The target is a hemerythrin-like domain-containing protein from Alphaproteobacteria.

Target sequence: MTFAADLILSSNVPFIKQGHPLIAKYVDEICEELACRKPLNEILAKIDQLMEDIEPYLLCKSECQAKHNCEPHIYPHDILQRLIDLRNTLSSFGDSMPPSVAVLETRQWAQLHIFSDDIHCQHCAKVLPKQ

Starting antibody Fv, numbered sequentially along each chain: VH: EVQLVESGGGLVQPGGSLRLSCAASGFFMQIAILSWVRQAPGKGPEWVANIQSLERSIHYVDSVKGRFTISRDNAKNSLYLQMNSLRAEDTAVYYCARIRLRDYSFLYWGQGTLVTVSS VL: DIQMTQSPSSLSASVGDRVTVTCRASEFIDNKLNWYQQKPGKAPKVLIYAASNLQSGVPSRFSGSGSGTDFTLTISSLQPEDFATYYCQQYYNSRLTFGQGTKLEIK

The two are predicted to dock like this:
């Protein structure tokens, strides 16, 4: 079952429309690798790829928030820091962290800070595609 | 857009010290691998140092170990290179650069700042 | 440290020529090699990453090949803007090294 596909926000705003499916794909892949107990270095590399590939999304989100004075649940810098904190926790605990806990933490990061947060700024989503 | 702007270069005598700064913008510092690369006149680039927050790691080329210190201040979006015990062979244009995580390519470069070590 | 040796050190060619530059690593580096172009007064610009992948925005006349220790950059039909110095760079370990460069000059 694809966890993140059900969380993707339906929007015509380009950074959301492009970013949410990309992030959902990464989250589902990372969670599958965690559940299958893939080597830690492979999982950390996938998280690093996610960080690299979501940077344009987070930059656009930051620009949208500043331009429209949005009241976000969380700022893009803090979203990224929470992912870094998750990465560092996985690196430190390795196999000591149960896969189910690691999967939950990864999914909650995406649900709470990516997919749900853009709902709070939906007036930006309605405004941006006018042109 | 990514911008990297070096400053602090100049003329210094052998044995002297110099501190280079790099002002960064257009990306998130907390995931960046930041680097100093130098290029002596008529020579190719030489990697000097990396600082990476994700692995909390710092690496130096052997010729500068113990003399140079790379550091970063994420709140100020700044990268630094403290250069002590300078030698004539340290004369070069020093670039601030961002390395892409995936393939360690030097994807973004500043304009460079010239360091001349001469008596 | 892994030594990167480029051949030739310089090369003269005409617009339209097919040009090949090689890079040899002193030890096995898998495909962990990037290629750069540098014009006078400017910082290097990445052309090819991971031995064979074309960087976004780089013309398709540039290509890279090789693995292990021997690598090749090819320009299929030289253009006036391609006269520059070319560098390879390995990232197999944390101690990054560049080749000494190949200068491509107009004939």

All structures and effects here come from computer prediction, not measurement.

Trial 1 made heavy-chain Phe28Trp and Glu55Ser. Phe28 had nestled against the target's Glu55, Leu58, Leu59, Pro76, His77 and Leu80, while heavy-chain Glu55 formed a salt bridge with target Arg87. The changes seemed to leave predicted affinity far below that of the starting design. No reliable complex emerged, perhaps because of the larger ring or the missing charge.

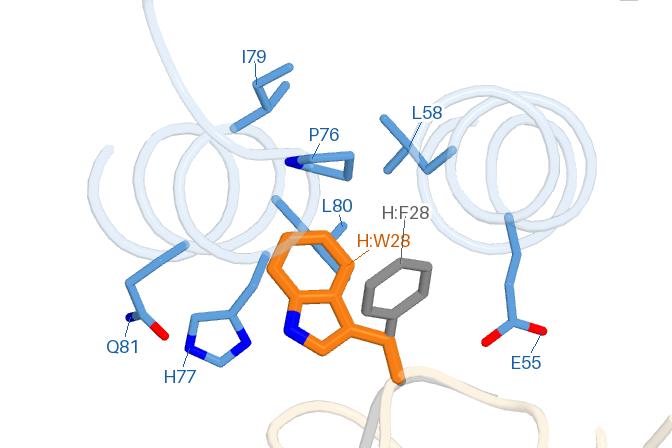
Heavy-chain Phe28Trp overlaid on the earlier pose near target Leu58, His77 and Leu80, with the old side chain gray, the new one orange and target residues blue. Dashes in these pictures mark polar contacts in a single prediction; the text follows the consensus of the predictions, so the two can differ.

Trial 2 paired heavy-chain Gly26His and Arg98Gly. Gly26 had grazed target Leu59, and Arg98 had formed a salt bridge with target Glu55. Predicted recognition was far poorer than in the working design. The variant could not be placed reliably, and losing the bridge is one plausible cause.

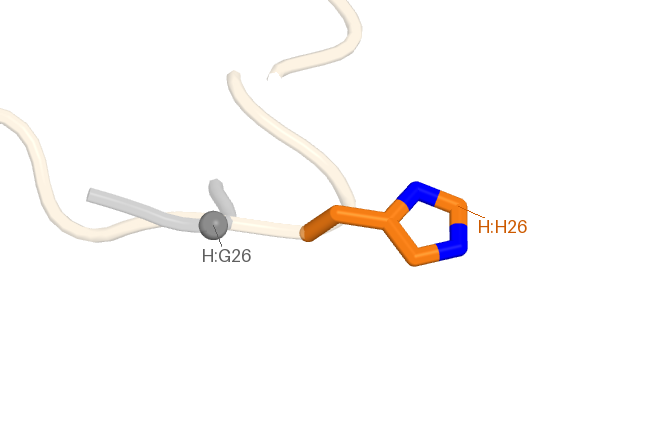
Heavy-chain Gly26His on the earlier pose, with no target residue close enough to draw.

Trial 3 tried heavy-chain Gly26Trp, at the edge by target Leu59, and Phe28Lys, replacing the ring beside target Leu58 and Leu80. The variant was expected to fall far short of the working design in binding. Its placement was uncertain, but a charged lysine probably suits those leucines poorly.

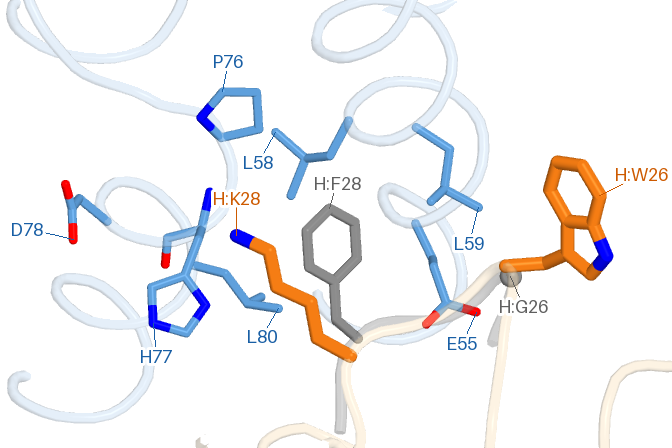
Heavy-chain Phe28Lys and Gly26Trp on the earlier pose, near target Leu58, Leu59 and Leu80.

Trial 4 combined heavy-chain Gln30Pro, Ile31Val and Glu55Asp. On the target, Gln30 had hydrogen-bonded to His77, Ile31 had touched Met51, Leu80 and Ile84, and the glutamate had paired with Arg87. The modelled interaction suffered badly, leaving no trustworthy pose. Proline lacks glutamine's hydrogen-bonding side chain, and the other two replacements may have been too short.

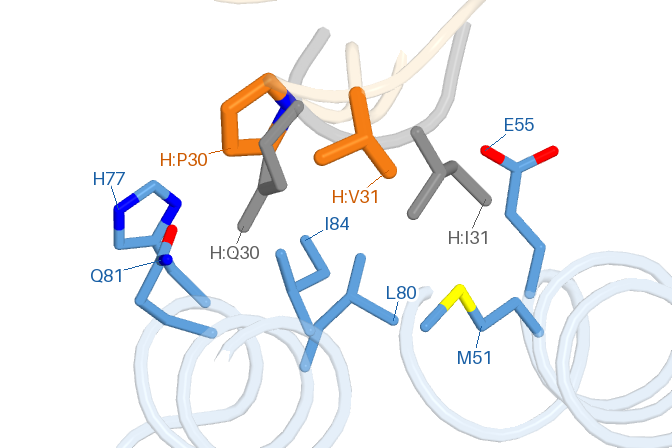
Heavy-chain Ile31Val and Gln30Pro on the earlier pose, near target Met51, His77 and Ile84.

Trial 5 introduced heavy-chain Gln30Glu and Leu101Ile. Gln30 had hydrogen-bonded to both the side chain and backbone of target His77, while Leu101 lay against target Asp48 and Glu52. Following these changes, the antibody was predicted to bind more strongly, and it became the working design.

Heavy-chain Glu30 kept the bond to the histidine's side chain and still rested on target Leu80 and Ile84, but lost the backbone bond. Heavy-chain Ile101 kept its packing and backbone hydrogen bond with target Glu52 while leaving Asp48. A carboxylate may be a better partner for the histidine, though the contacts do not explain the gain and neither change was tested alone.

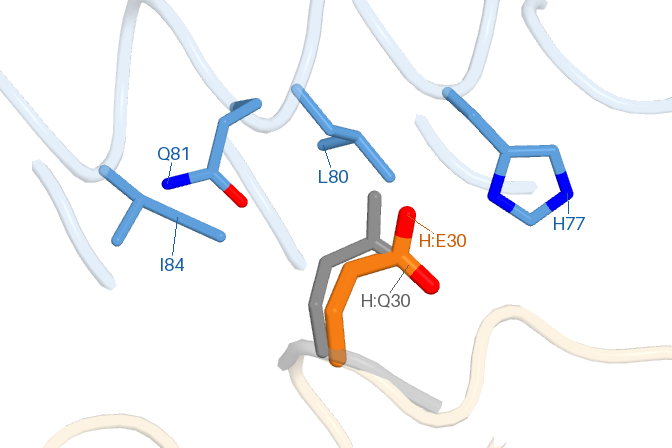
Heavy-chain Gln30Glu beside target His77, Leu80 and Ile84.

Trial 6 made heavy-chain Phe28Arg and Glu55Trp. The phenylalanine had covered the target's leucine patch, and the glutamate had paired with target Arg87 while sitting near the like-charged Asp48. Computed affinity appeared much lower. No dependable pose was found, possibly because a charge now faced a greasy surface and a bulky ring faced a charged one.

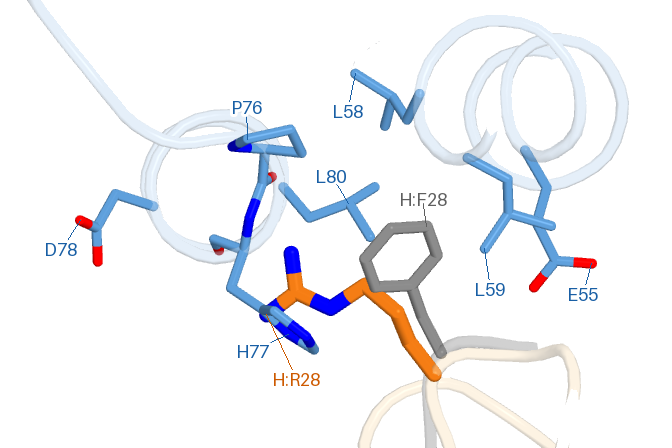
Heavy-chain Phe28Arg on the earlier pose, near target Leu58, Leu59 and Leu80.

Trial 7 tested heavy-chain Phe28Asp and Glu30Lys, replacing two residues that had touched target His77 and Leu80. Binding was expected to fall well below that of the working design. The complex was unresolved, but aspartate presumably could not match the ring's packing, and lysine reversed the charge beside the histidine.

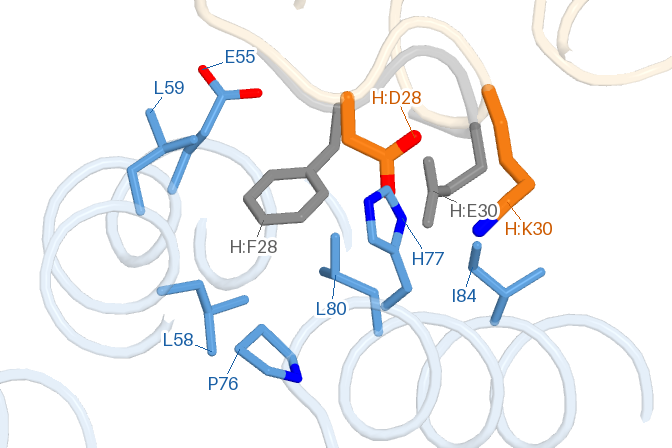
Heavy-chain Phe28Asp and Glu30Lys on the earlier pose, near target Leu58, His77 and Leu80.

Trial 8 brought in heavy-chain Ile31Phe and Arg100His. Ile31 had leaned on the target's Met51, Leu80 and Ile84, and Arg100 on its Glu52. Modelled recognition was much poorer than in the working design. With no credible pose to inspect, crowding of the target's helices by the new phenyl ring is only a guess.

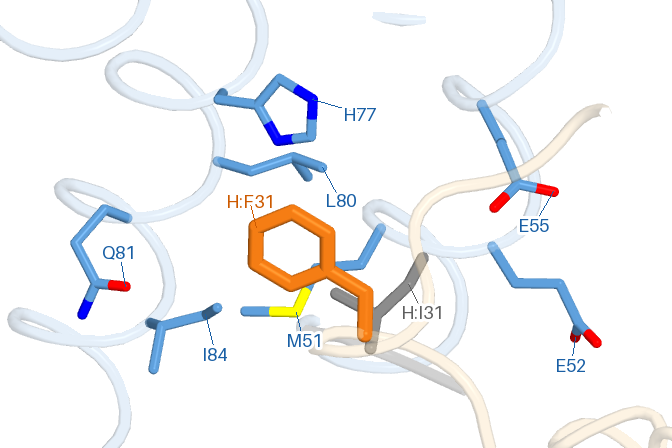
Heavy-chain Ile31Phe on the earlier pose, near target Met51, Leu80 and Ile84.

Trial 9 combined heavy-chain Phe28Trp, Ile31Val and Leu54Gly. The first two positions had shared target Leu80, while Leu54 touched target Met51, Ile84 and Arg87. The variant was expected to trail the working design in binding by a wide margin. It found no convincing placement, suggesting that resizing these hydrophobic side chains together spoiled the fit.

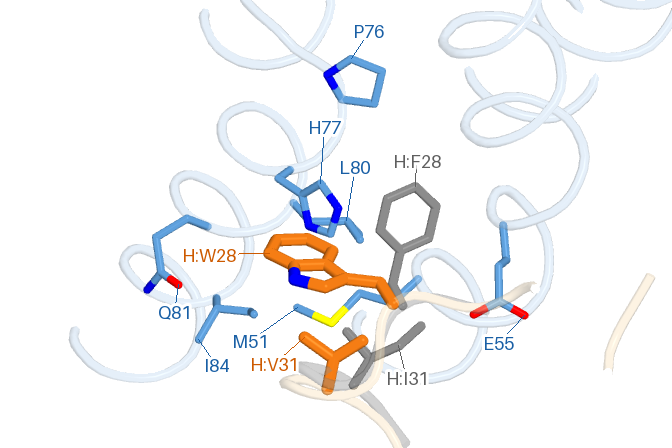
Heavy-chain Phe28Trp and Ile31Val on the earlier pose, near target Met51, His77 and Leu80.

Trial 10 made heavy-chain Glu55Tyr and Ile101Glu, whose original residues had met target Arg87 and Glu52, respectively. The predicted interaction suffered severely, and its geometry was uncertain. Tyrosine could not preserve the salt bridge, and target Asp48 and Glu52 may have repelled the new glutamate.

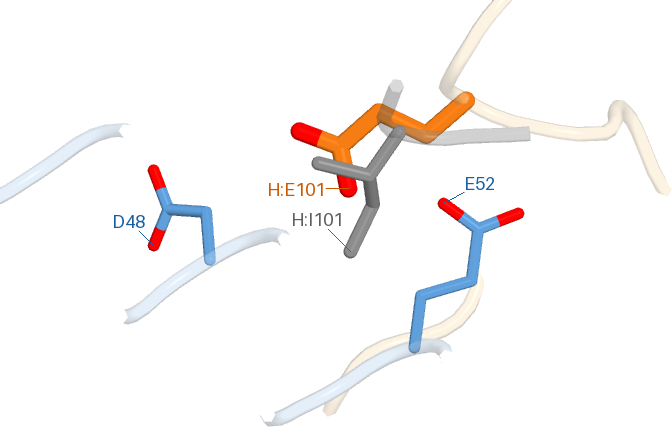
Heavy-chain Ile101Glu with target Asp48 and Glu52.

Trial 11 introduced heavy-chain Leu54Val, Ile101Leu and Tyr104Lys. Leu54 had touched target Met51, Ile84 and Arg87, Ile101 had sat on target Glu52, and Tyr104 had made no lasting contact. This antibody was predicted to bind more strongly, and all three changes entered the working design.

Heavy-chain Val54 touched only target Arg87, the restored Leu101 regained target Asp48 while keeping its backbone bond to Glu52, and heavy-chain Ile31 picked up target Glu55. Heavy-chain Lys104 had no stable partner, though its charge might complement this acidic site from a distance. The credit cannot be assigned to any one change.

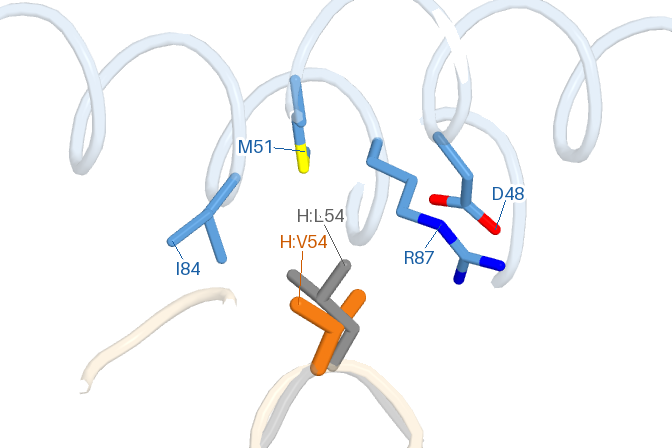
Heavy-chain Leu54Val near target Met51, Ile84 and Arg87.

Trial 12 tried heavy-chain Glu30Pro, Glu55Asp and Arg100Lys. The old residues had, in order, hydrogen-bonded to the target's His77, paired with its Arg87 and rested on its Glu52. The changes seemed to leave predicted affinity far lower.

Pro30 touched the histidine without a hydrogen bond, Asp55 held no consistent contact, and Lys100 only brushed target Glu52. Heavy-chain Val54 and Arg102 also lost target Arg87 and Tyr26, respectively. The shorter side chains probably lacked reach, and new packing of heavy-chain Leu101 against target Met51 and Glu52 did not compensate.

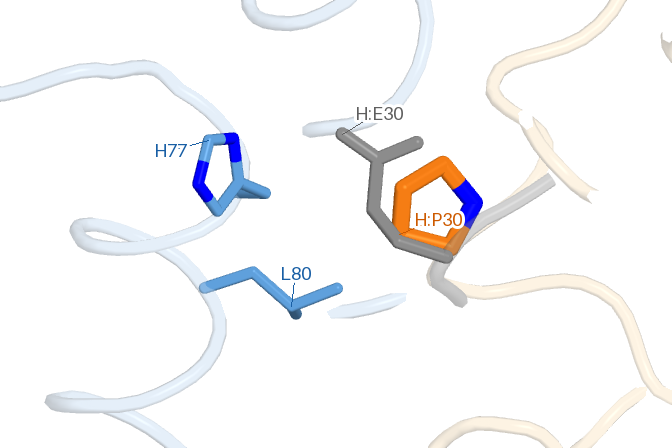
Heavy-chain Glu30Pro near target His77 and Leu80, with the old binder overlaid on the new pose.

Trial 13 paired heavy-chain Phe27Thr and Leu101Gln. Phe27 had skimmed target Glu55, while Leu101 had contacted target Asp48 and Glu52. Computed recognition was far poorer than in the working design, with no reliable pose. Glutamine may have packed less well than leucine, or the lost ring may have supported its own loop.

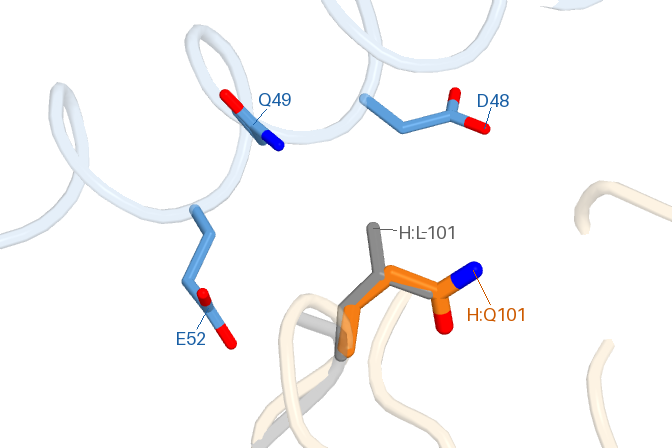
Heavy-chain Leu101Gln on the earlier pose, near target Asp48, Gln49 and Glu52.

Trial 14 made heavy-chain Arg98Asn and Leu101Arg, replacing the salt-bridge partner of target Glu55 and the leucine against target Asp48. The variant was expected to fall short of the working design in binding.

Asn98 made no lasting contact, while Arg101 lay along target Glu52 and kept the backbone bond. The salt bridge to target Arg87 and hydrogen bond to target Tyr26 disappeared too. These losses apparently outweighed new contacts with target Ile84 and Gln49.

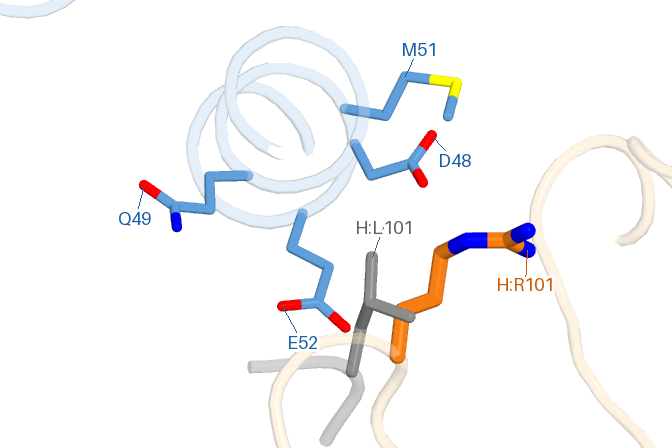
Heavy-chain Leu101Arg near target Asp48, Gln49, Met51 and Glu52.

The best design came from trial 11 and carried heavy-chain Gln30Glu, Leu54Val and Tyr104Lys, with the light-chain sequence unchanged. It was predicted to bind better than the start, with moderate confidence in its interface.

Final sequence: VH: EVQLVESGGGLVQPGGSLRLSCAASGFFMEIAILSWVRQAPGKGPEWVANIQSVERSIHYVDSVKGRFTISRDNAKNSLYLQMNSLRAEDTAVYYCARIRLRDKSFLYWGQGTLVTVSS VL: DIQMTQSPSSLSASVGDRVTVTCRASEFIDNKLNWYQQKPGKAPKVLIYAASNLQSGVPSRFSGSGSGTDFTLTISSLQPEDFATYYCQQYYNSRLTFGQGTKLEIK

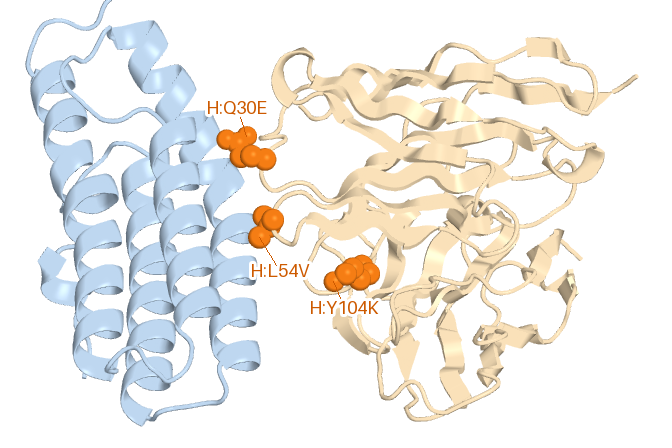
The whole final complex, with the target pale blue, the binder pale orange and side chains that differ from the start as orange spheres.

The predictions favor a binder that covers the hydrophobic face of the target's helices and pairs with the surrounding charges. Heavy-chain Phe28 and Ile31 supplied the packing around target Met51, Leu58, Leu59 and Leu80. Glutamates at heavy-chain positions 30 and 55 suited target His77 and Arg87, while heavy-chain Arg98, Arg100 and Arg102 met the target's acidic Glu52, Asp53 and Glu55. Aliphatic side chains allowed some latitude, with leucine or valine at heavy-chain position 54 and leucine or isoleucine at 101.

Because the changes came in groups, the warnings are tentative. At heavy-chain positions, the predictions favor leaving Phe28 and Ile31 alone, preserving the salt bridges from 55 and 98, and avoiding proline or lysine at 30 and polar or charged side chains at 101.